The starting design is a nanobody (VHH) set against molybdopterin-guanine dinucleotide biosynthesis protein A from Chloroflexales, or possibly one domain of it. All structures here, and every verdict on how an edit affects binding, are computed rather than measured.

Target: MFARVQSVEPSDGQRVRVVFTTGEEREIDLSPYIATGPIFALVRTDPAFFRTVFVDGGTVAWPNGADIDPDVLYHGRTPPWAEATLYTEESRSR

Starting design: QVQLVESGGGLVQAGGSLRLSCAASGYTSSILAMGWFRQAPGKEREGVAAMISEDGKTLYADSVKGRFTISRDKGKNTVYLQMDSLKPEDTATYYCAAVWVTGGGQNTAQWGQGTQVTVSS

A model of the two together, with the target as the first chain:
């Protein structure tokens, strides 16, 4: 609920080191969250642009207005497309 | 800290031009990118143009490509947004922003107070 991003530091590749307002620090691979969508195209294809990541109102954001919901990052939520695949796989393998 | 001073807004007729400027001071060597966002009443703030400090690469929203040009002075501390062929839908408050690195290594943003651009038909 109060899992907002307090600070962000770009790391290797498409990873970032974040500190949440809970005090918890994590290194998170952002590649699943930036894999689709036109607004993320430059984020995923241009390493120099990726490294301009910053905190905007508790979100992880880029200068083109792209952002990622901090609750998704904090809880490690499965992206919607992966959720559909995982759910289907689980149903069949029963 | 980074401080931003922006200027250049105003009222202009459709088809006209304006040039915005944003001068940075303070820890300017730690700036990773500078650029412009805009926000019209009742709408979300959107990115307009940005320049990456390391190599001067420029980025534009699709809605402004070919009409707006971001540039910087030789000191790399002032960025300009040349806005040509202005349309009524470009009417917004324009905010300069700079992404910079703190002493602790964290990326953060500094925002200008905004300047109004109004394009009349």
């Amino acid at each position: 609920m109060f899992a907002r991003v307090q600070s962000v530091e770009p790391s290797d590749g498409q990873r970032v080191r974040v500190v949440f307002t809970t005090g918890e620090e994590r290194e998170i691979d952002l590649s699943p969250y930036i894999a689709t969508g036109p607004i993320f195209a430059l984020v995923r294809t241009d390493p120099a642009f990726f490294r301009t990541v910053f905190v905007d109102g508790g979100t992880v954001a880029w200068p083109n207005g792209a952002d990622i919901d901090p609750d998704v990052l904090y809880h490690g939520r499965t992206p919607p497309w992966a959720e559909a695949t995982l759910y289907t796989e689980e149903s069949r393998s029963r | 800290q980074v401080q931003l001073v922006e200027s250049g807004g105003g009222l202009v007729q459709a088809g006209g031009s304006l040039r915005l400027s944003c001068a940075a001071s303070g820890y300017t060597s730690s700036i990773l990118a500078m650029g412009w966002f805009r926000q019209a009443p009742g709408k979300e703030r959107e990115g307009v143009a940005a320049m990456i400090s390391e190599d001067g690469k420029t980025l534009y929203a699709d809605s402004v490509k070919g009409r707006f040009t971001i540039s910087r002075d030789k000191g790399k501390n002032t960025v300009y947004l040349q806005m040509d062929s202005l349309k009524p839908e470009d009417t917004a408050t324009y905010y300069c922003a700079a992404v910079w690195v703190t002493g602790g290594g964290q990326n953060t943003a500094q925002w200008g107070q905004g300047t109004q651009v109004t394009v009349s038909s």

Numbering is sequential along each chain and follows no antibody scheme. In CDR1, Leu32 and Ala33 rest on target Thr52, part of a helix. In CDR2, Ile52 meets target Phe49, Leu59 meets target Leu42 and Phe49, and Lys57 forms a salt bridge with target Asp46. The framework sets Phe37 against target Pro63 and pairs Arg45 with target Asp56.

CDR3 reaches the target's strands. Val99 lies against target Thr52 and Phe54, Gln106 against target Ser7, and Ala109 against target Phe54. Binder Asn107 touches target Pro10 and Phe54, makes a backbone-to-backbone hydrogen bond with target Val8, and also bonds to the backbone of target Arg51 and Val53. All edits are to the binder.

## Step 1: Ala33→Lys

Ala33 offers only a methyl group to target Thr52. With lysine there, the design is expected to be a weaker binder, and the edit is dropped. The variant cannot be placed reliably on the target. A long, charged side chain may be hard to fit here.

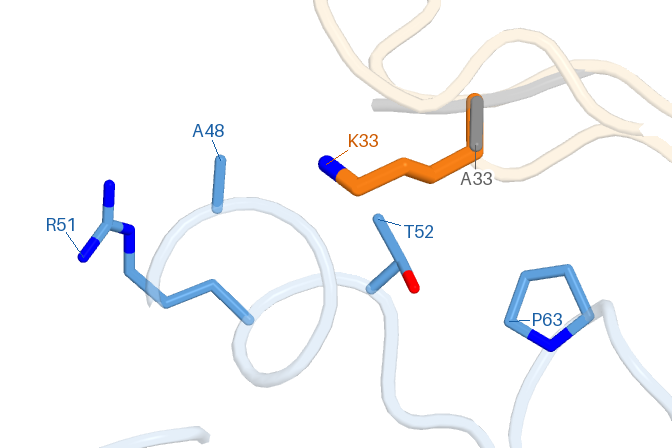
Ala33→Lys overlaid on the earlier pose, with the old side chain gray, the new one orange, and target Ala48, Arg51, Thr52 and Pro63 blue. The close-ups each come from a single predicted structure, whose polar contacts are dashed; the text counts only contacts that most of the models share.

## Step 2: Asn107→Arg and Ala109→Tyr

Both old residues touch target Phe54, and Asn107 also bonds to the target's backbone. A weaker binder is expected, so the starting design stays. The new contacts are uncertain, but two larger side chains could crowd CDR3 against the strands.

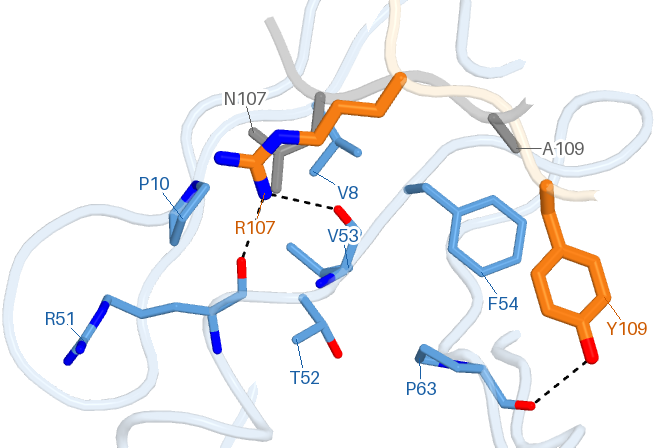
Asn107→Arg and Ala109→Tyr near target Val8, Pro10 and Phe54.

## Step 3: Gly105→Tyr and Asn107→Ala

Gly105 only grazes target Val8 and Glu9, while Asn107 bonds to target Val8, Arg51 and Val53. This variant is expected to be a weaker binder and is set aside. No dependable complex emerges. Alanine lacks the hydrogen-bonding amide, and tyrosine may restrict the loop, so either could be responsible.

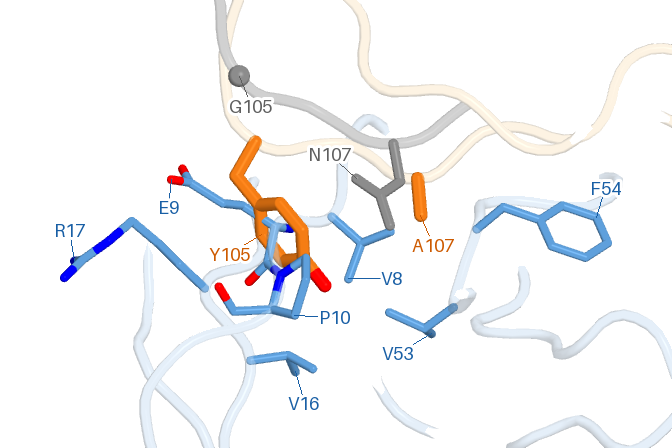
Gly105→Tyr and Asn107→Ala overlaid on the earlier pose, near target Val8, Glu9 and Pro10.

## Step 4: Ala50→Asn

Ala50, in CDR2, is just within reach of target Pro63. The edited design is expected to be a stronger binder and becomes the best design so far. Asn50 sits against that proline and hydrogen-bonds to its backbone. The longer side chain probably closes a gap while giving a loop carbonyl a partner.

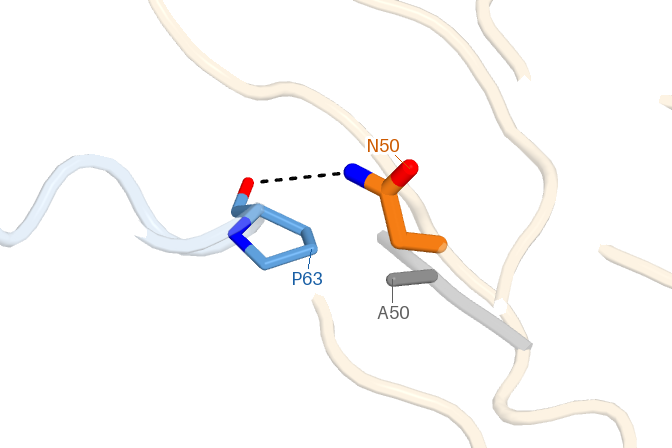
Ala50→Asn beside target Pro63.

## Step 5: Asn50→Ala and Asn107→Gln

Both asparagines bond to the target's backbone, Asn50 at Pro63 and Asn107 at Val8, Arg51 and Val53. The result is expected to be a much weaker binder, and both are retained. Its placement is uncertain. Undoing step 4 probably explains part of the loss, and glutamine's extra carbon may push its amide out of position.

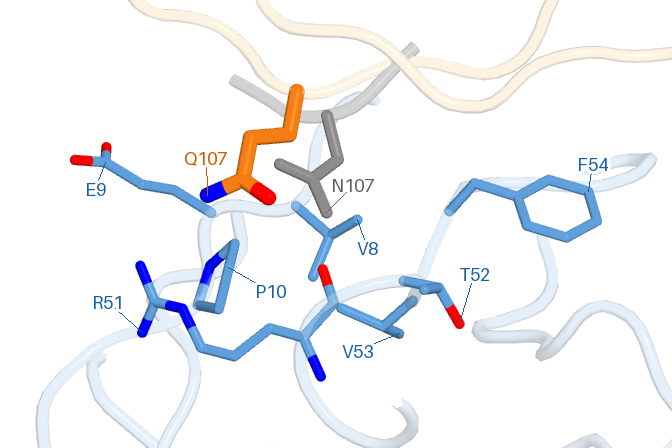
Asn107→Gln overlaid on the earlier pose, near target Val8, Arg51 and Val53.

## Step 6: Leu32→Ala and Gly104→Glu

Leu32 leans on target Thr52, and Gly104 brushes target Glu9. The expectation is a far weaker binder, so neither edit is kept. Without a trustworthy structure, the reasons are tentative: alanine gives up nonpolar surface, while glutamate may stiffen the loop or repel target Glu9.

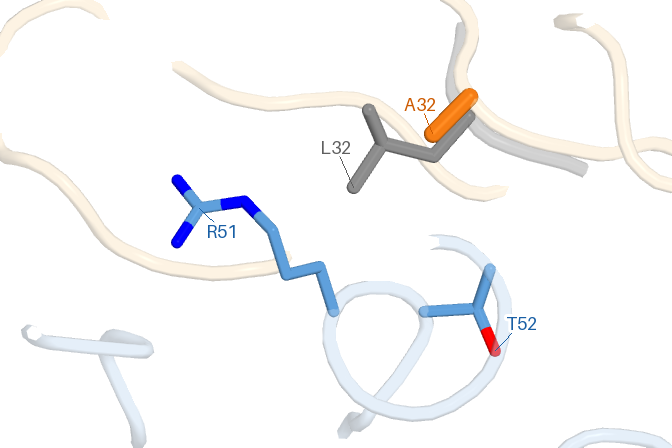
Leu32→Ala overlaid on the earlier pose, beside target Arg51 and Thr52.

## Step 7: Ile52→Leu and Leu59→Met

Both old residues contact target Phe49, and Leu59 also meets target Leu42. This design is expected to be a stronger binder, and both edits are carried forward with Asn50. The old contacts persist, with Leu52 adding target Ala48 and Met59 adding target Asn64. Reshaped nonpolar side chains seem to cover this patch more fully, though their separate shares are unknown.

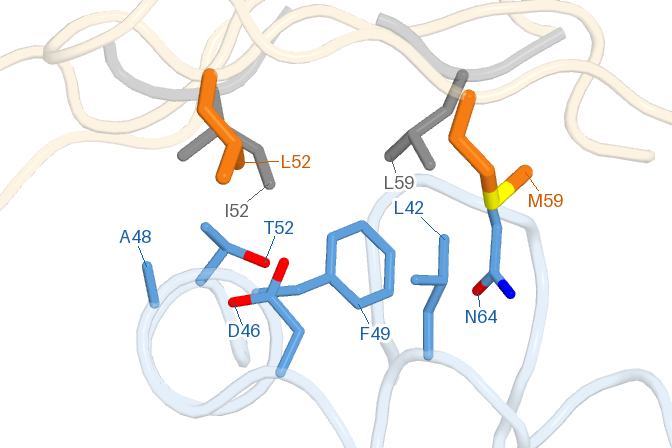
Ile52→Leu and Leu59→Met with target Leu42, Ala48, Phe49 and Asn64.

## Step 8: Gly104→Pro

In the best design so far, Gly104 has no lasting contact with the target. The proline variant is expected to be a much weaker binder, so glycine stays. No clear binding arrangement is found, and direct contacts do not explain the loss. Proline's ring may prevent a backbone shape that CDR3 needs.

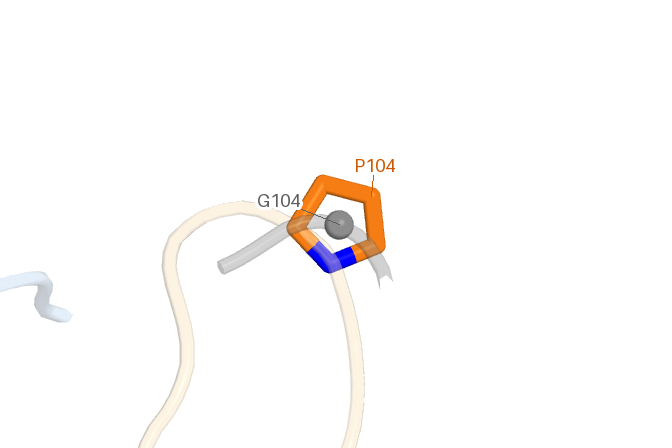
Gly104→Pro, with no target residue near enough to draw.

## Step 9: Met59→Gly and Asn107→Leu

Met59 spans target Leu42, Phe49 and Asn64, while Asn107 makes its hydrogen bonds beside target Pro10. A far weaker binder is expected, and the pair is discarded. The interface is left uncertain. Leucine is close to asparagine in size but cannot hydrogen-bond through its side chain, and glycine removes a side chain altogether. Both may cost something.

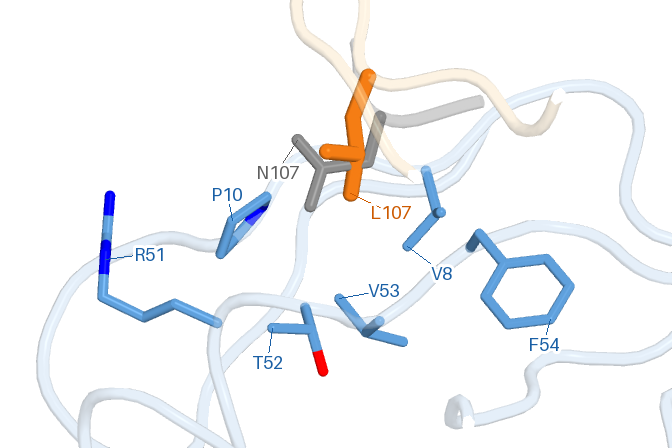
Asn107→Leu overlaid on the earlier pose, near target Pro10, Arg51 and Val53.

## Step 10: Ala33→Val and Asn107→Val

Ala33 touches target Thr52, and Asn107 bonds to the backbone on either side of that residue. With two valines, the design is expected to be a much weaker binder and is not kept. It settles into no reliable position. Branching may crowd either site, and position 107 loses its polar group.

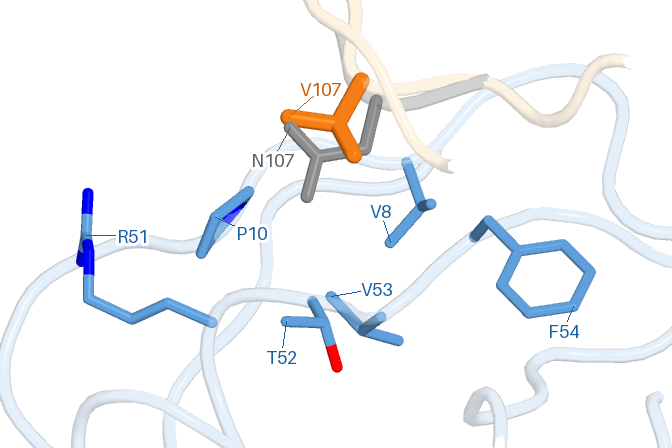
Asn107→Val overlaid on the earlier pose, near target Arg51, Thr52 and Val53.

## Step 11: Leu32→Phe and Asn107→Phe

Leu32 contacts target Thr52, next to the backbone groups held by Asn107. This variant is expected to be a far weaker binder, leaving the best design so far unchanged. Its contacts cannot be assigned with confidence. Rigid aromatic rings may be too bulky at one or both positions.

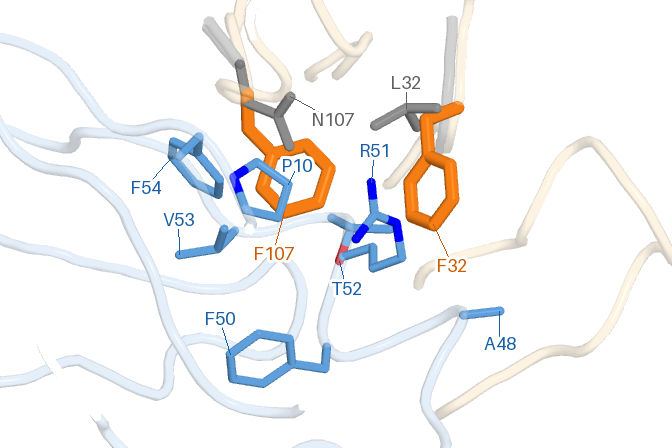
Leu32→Phe and Asn107→Phe overlaid on the earlier pose, near target Pro10, Arg51 and Thr52.

## Step 12: Lys57→Arg and Met59→Asp

Lys57 pairs with target Asp46, and Met59 lies against target Leu42, Phe49 and Asn64. A much stronger binder is expected, and both edits join the best design so far. Arg57 keeps the salt bridge, while Asp59 retains only the contact with target Leu42. Arginine's broad guanidinium group may engage the carboxylate better, but the contacts do not explain so large a gain, and neither edit is tested alone.

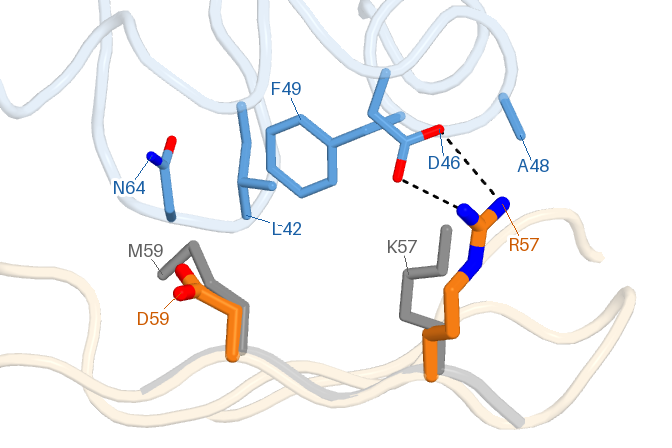
Lys57→Arg and Met59→Asp with target Leu42, Asp46, Phe49 and Asn64.

## Step 13: Leu32→Phe and Asn107→Glu

Leu32 still rests on target Thr52, and Asn107 still bonds to target Val8, Arg51 and Val53. The edited design is expected to be a much weaker binder and is dropped. It yields no dependable structure. A charged glutamate side chain cannot donate hydrogen bonds to backbone carbonyls, which may matter, although phenylalanine could also contribute.

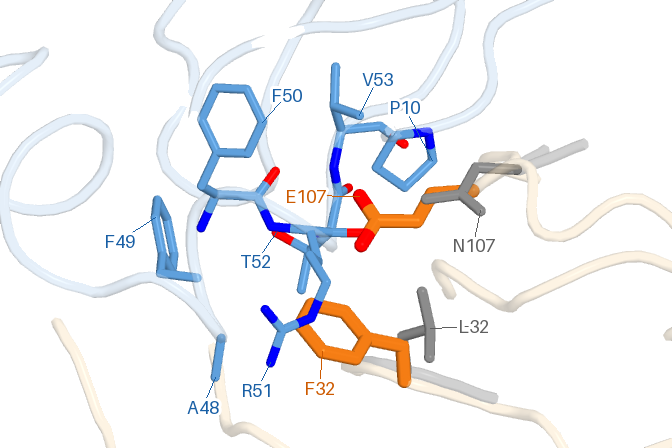
Leu32→Phe and Asn107→Glu overlaid on the earlier pose, near target Arg51, Thr52 and Val53.

## Step 14: Asp59→Gly and Asn107→Asp

Asp59 touches target Leu42, and Asn107 holds the target's backbone near Pro10. The outcome is expected to be a far weaker binder, so both edits are abandoned. Where this variant sits is unclear. Aspartate matches asparagine's shape but lacks its donor group, suggesting that shape is not enough, though losing the side chain at position 59 clouds the comparison.

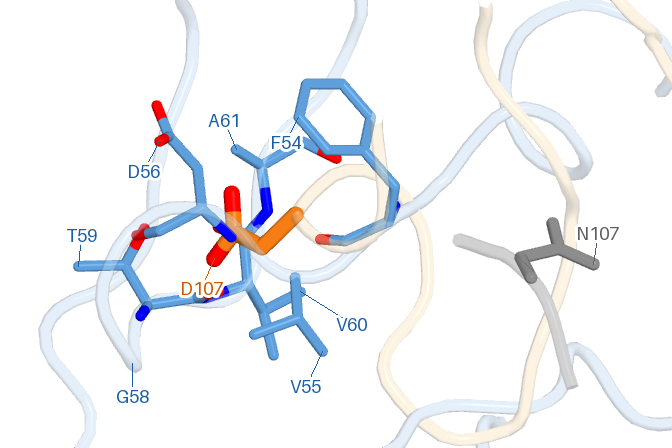
Asn107→Asp with target Phe54, Val55 and Asp56.

## Step 15: Leu32→Ile and Asn50→Gly

Leu32 meets target Thr52. Asn50 rests on target Pro63, by now without its earlier hydrogen bond. A much weaker binder is expected, and neither edit survives.

Ile32 keeps the contact with target Thr52, but Gly50 hardly reaches target Pro63. Elsewhere, binder Ala33 picks up that proline, Asp59 touches and hydrogen-bonds to target Asn64, and Gln106 leaves target Ser7. A gap at position 50 is a plausible cause, though isoleucine's different branching may also count.

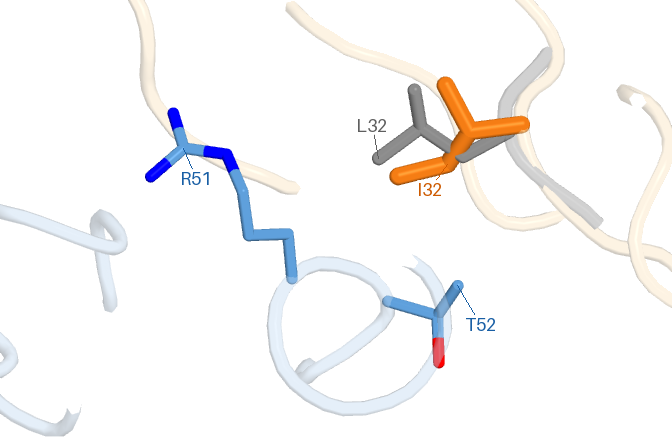
Leu32→Ile beside target Arg51 and Thr52.

## Step 16: Thr108→Tyr

Thr108, in CDR3, makes only glancing contact with target Phe54. The variant is expected to be about as strong a binder as before, and threonine stays. Tyr108 skims target Gln6, Ser7 and Phe54, while binder Gln106 loses its contact with target Ser7. There appears to be room for a ring here but little for it to grip.

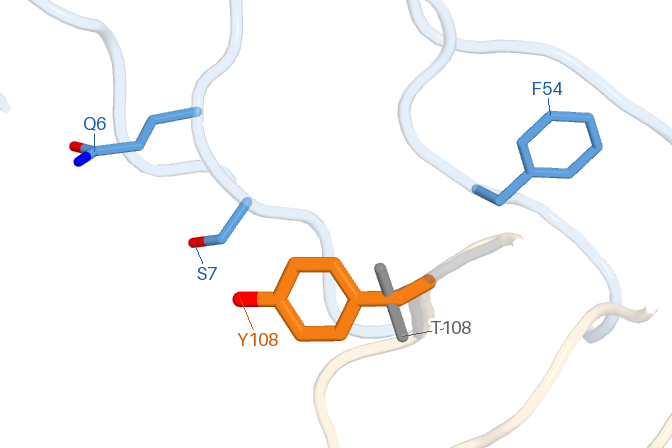
Thr108→Tyr with target Gln6, Ser7 and Phe54.

## Step 17: Asn50→Ile and Asn107→Arg

Asn50 contacts target Pro63, and Asn107 bonds to target Val8, Arg51 and Val53. This design is expected to be a far weaker binder and is not carried forward.

Ile50 touches target Phe49, Pro63 and Asn64. Arg107 meets target Pro10 and Phe54 and keeps the bonds to target Arg51 and Val53, but its backbone pairs with target Val55 instead of Val8. Binder Ala33 and Val99 gain target Pro63, while Ala33 loses target Thr52, Gln106 loses target Ser7, and framework Trp111 loses target Phe54. The interface seems to shift, with the new contacts failing to make up for the old.

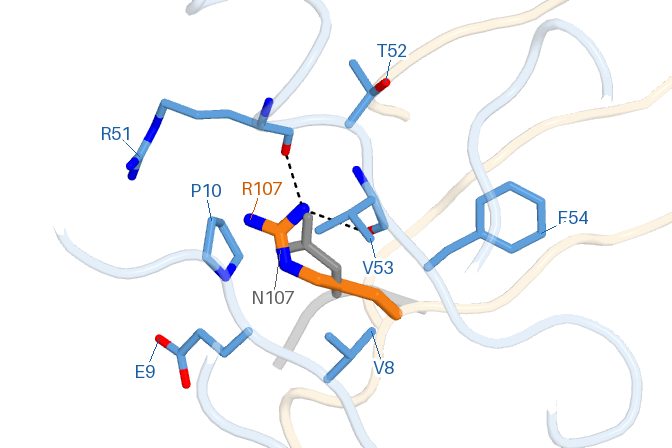
Asn107→Arg near target Pro10, Arg51, Val53 and Phe54.

## Step 18: Leu32→His and Ala33→Thr

Both CDR1 residues lie against target Thr52. With these edits a much weaker binder is expected, so leucine and alanine remain. The complex cannot be modelled with confidence. Added polarity at either position, or added bulk at 33, may disturb a close fit.

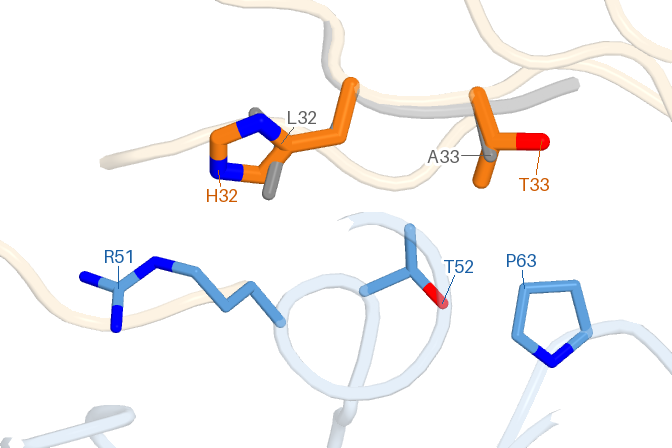
Leu32→His and Ala33→Thr with target Arg51, Thr52 and Pro63.

## The resulting design

The best design overall comes from step 12 and is expected to be a much stronger binder than the start. It differs by Ala50→Asn, Ile52→Leu, Lys57→Arg and Leu59→Asp, all in CDR2, and its interface is predicted with confidence.

Final design: QVQLVESGGGLVQAGGSLRLSCAASGYTSSILAMGWFRQAPGKEREGVANMLSEDGRTDYADSVKGRFTISRDKGKNTVYLQMDSLKPEDTATYYCAAVWVTGGGQNTAQWGQGTQVTVSS

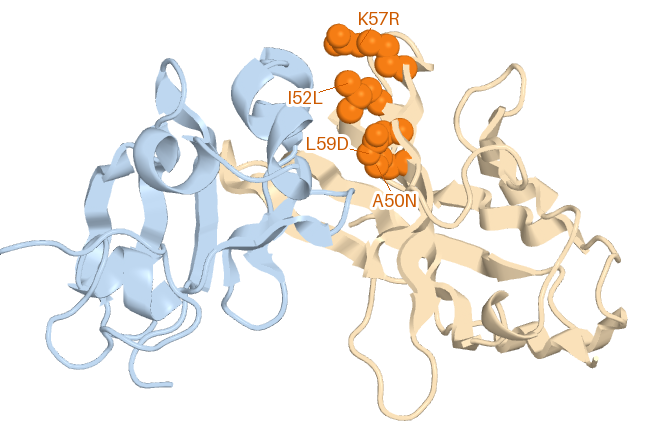
The whole final complex, with the target pale blue, the binder pale orange, and side chains that differ from the start as orange spheres.

## What this target wants

The predictions favor asparagine at binder position 107, where a short, neutral amide can engage the target's backbone. Every variant replacing it fares worse, although each also carries another edit. They favor glycine over proline at 104, probably for loop shape, while tyrosine at 108 brings no clear benefit.

In CDR2, they favor Asn50 over alanine against target Pro63, nonpolar Leu52 on target Ala48 and Phe49, and positive Arg57 opposite target Asp46. Position 59 touches target Leu42 as leucine, methionine or aspartate, so it need not be hydrophobic, but both variants with glycine there do poorly. The evidence for 52, 57 and 59 comes from paired edits.

The favored design also keeps Leu32 and a small Ala33 on target Thr52, nonpolar Val99, Ala109 and Trp111 around target Phe54, Phe37 on target Pro63, and Arg45 paired with target Asp56. The predictions argue most directly against lysine at 33 and proline at 104, and more tentatively against replacing Leu32 or Asn107 or stripping the side chains from 50 and 59.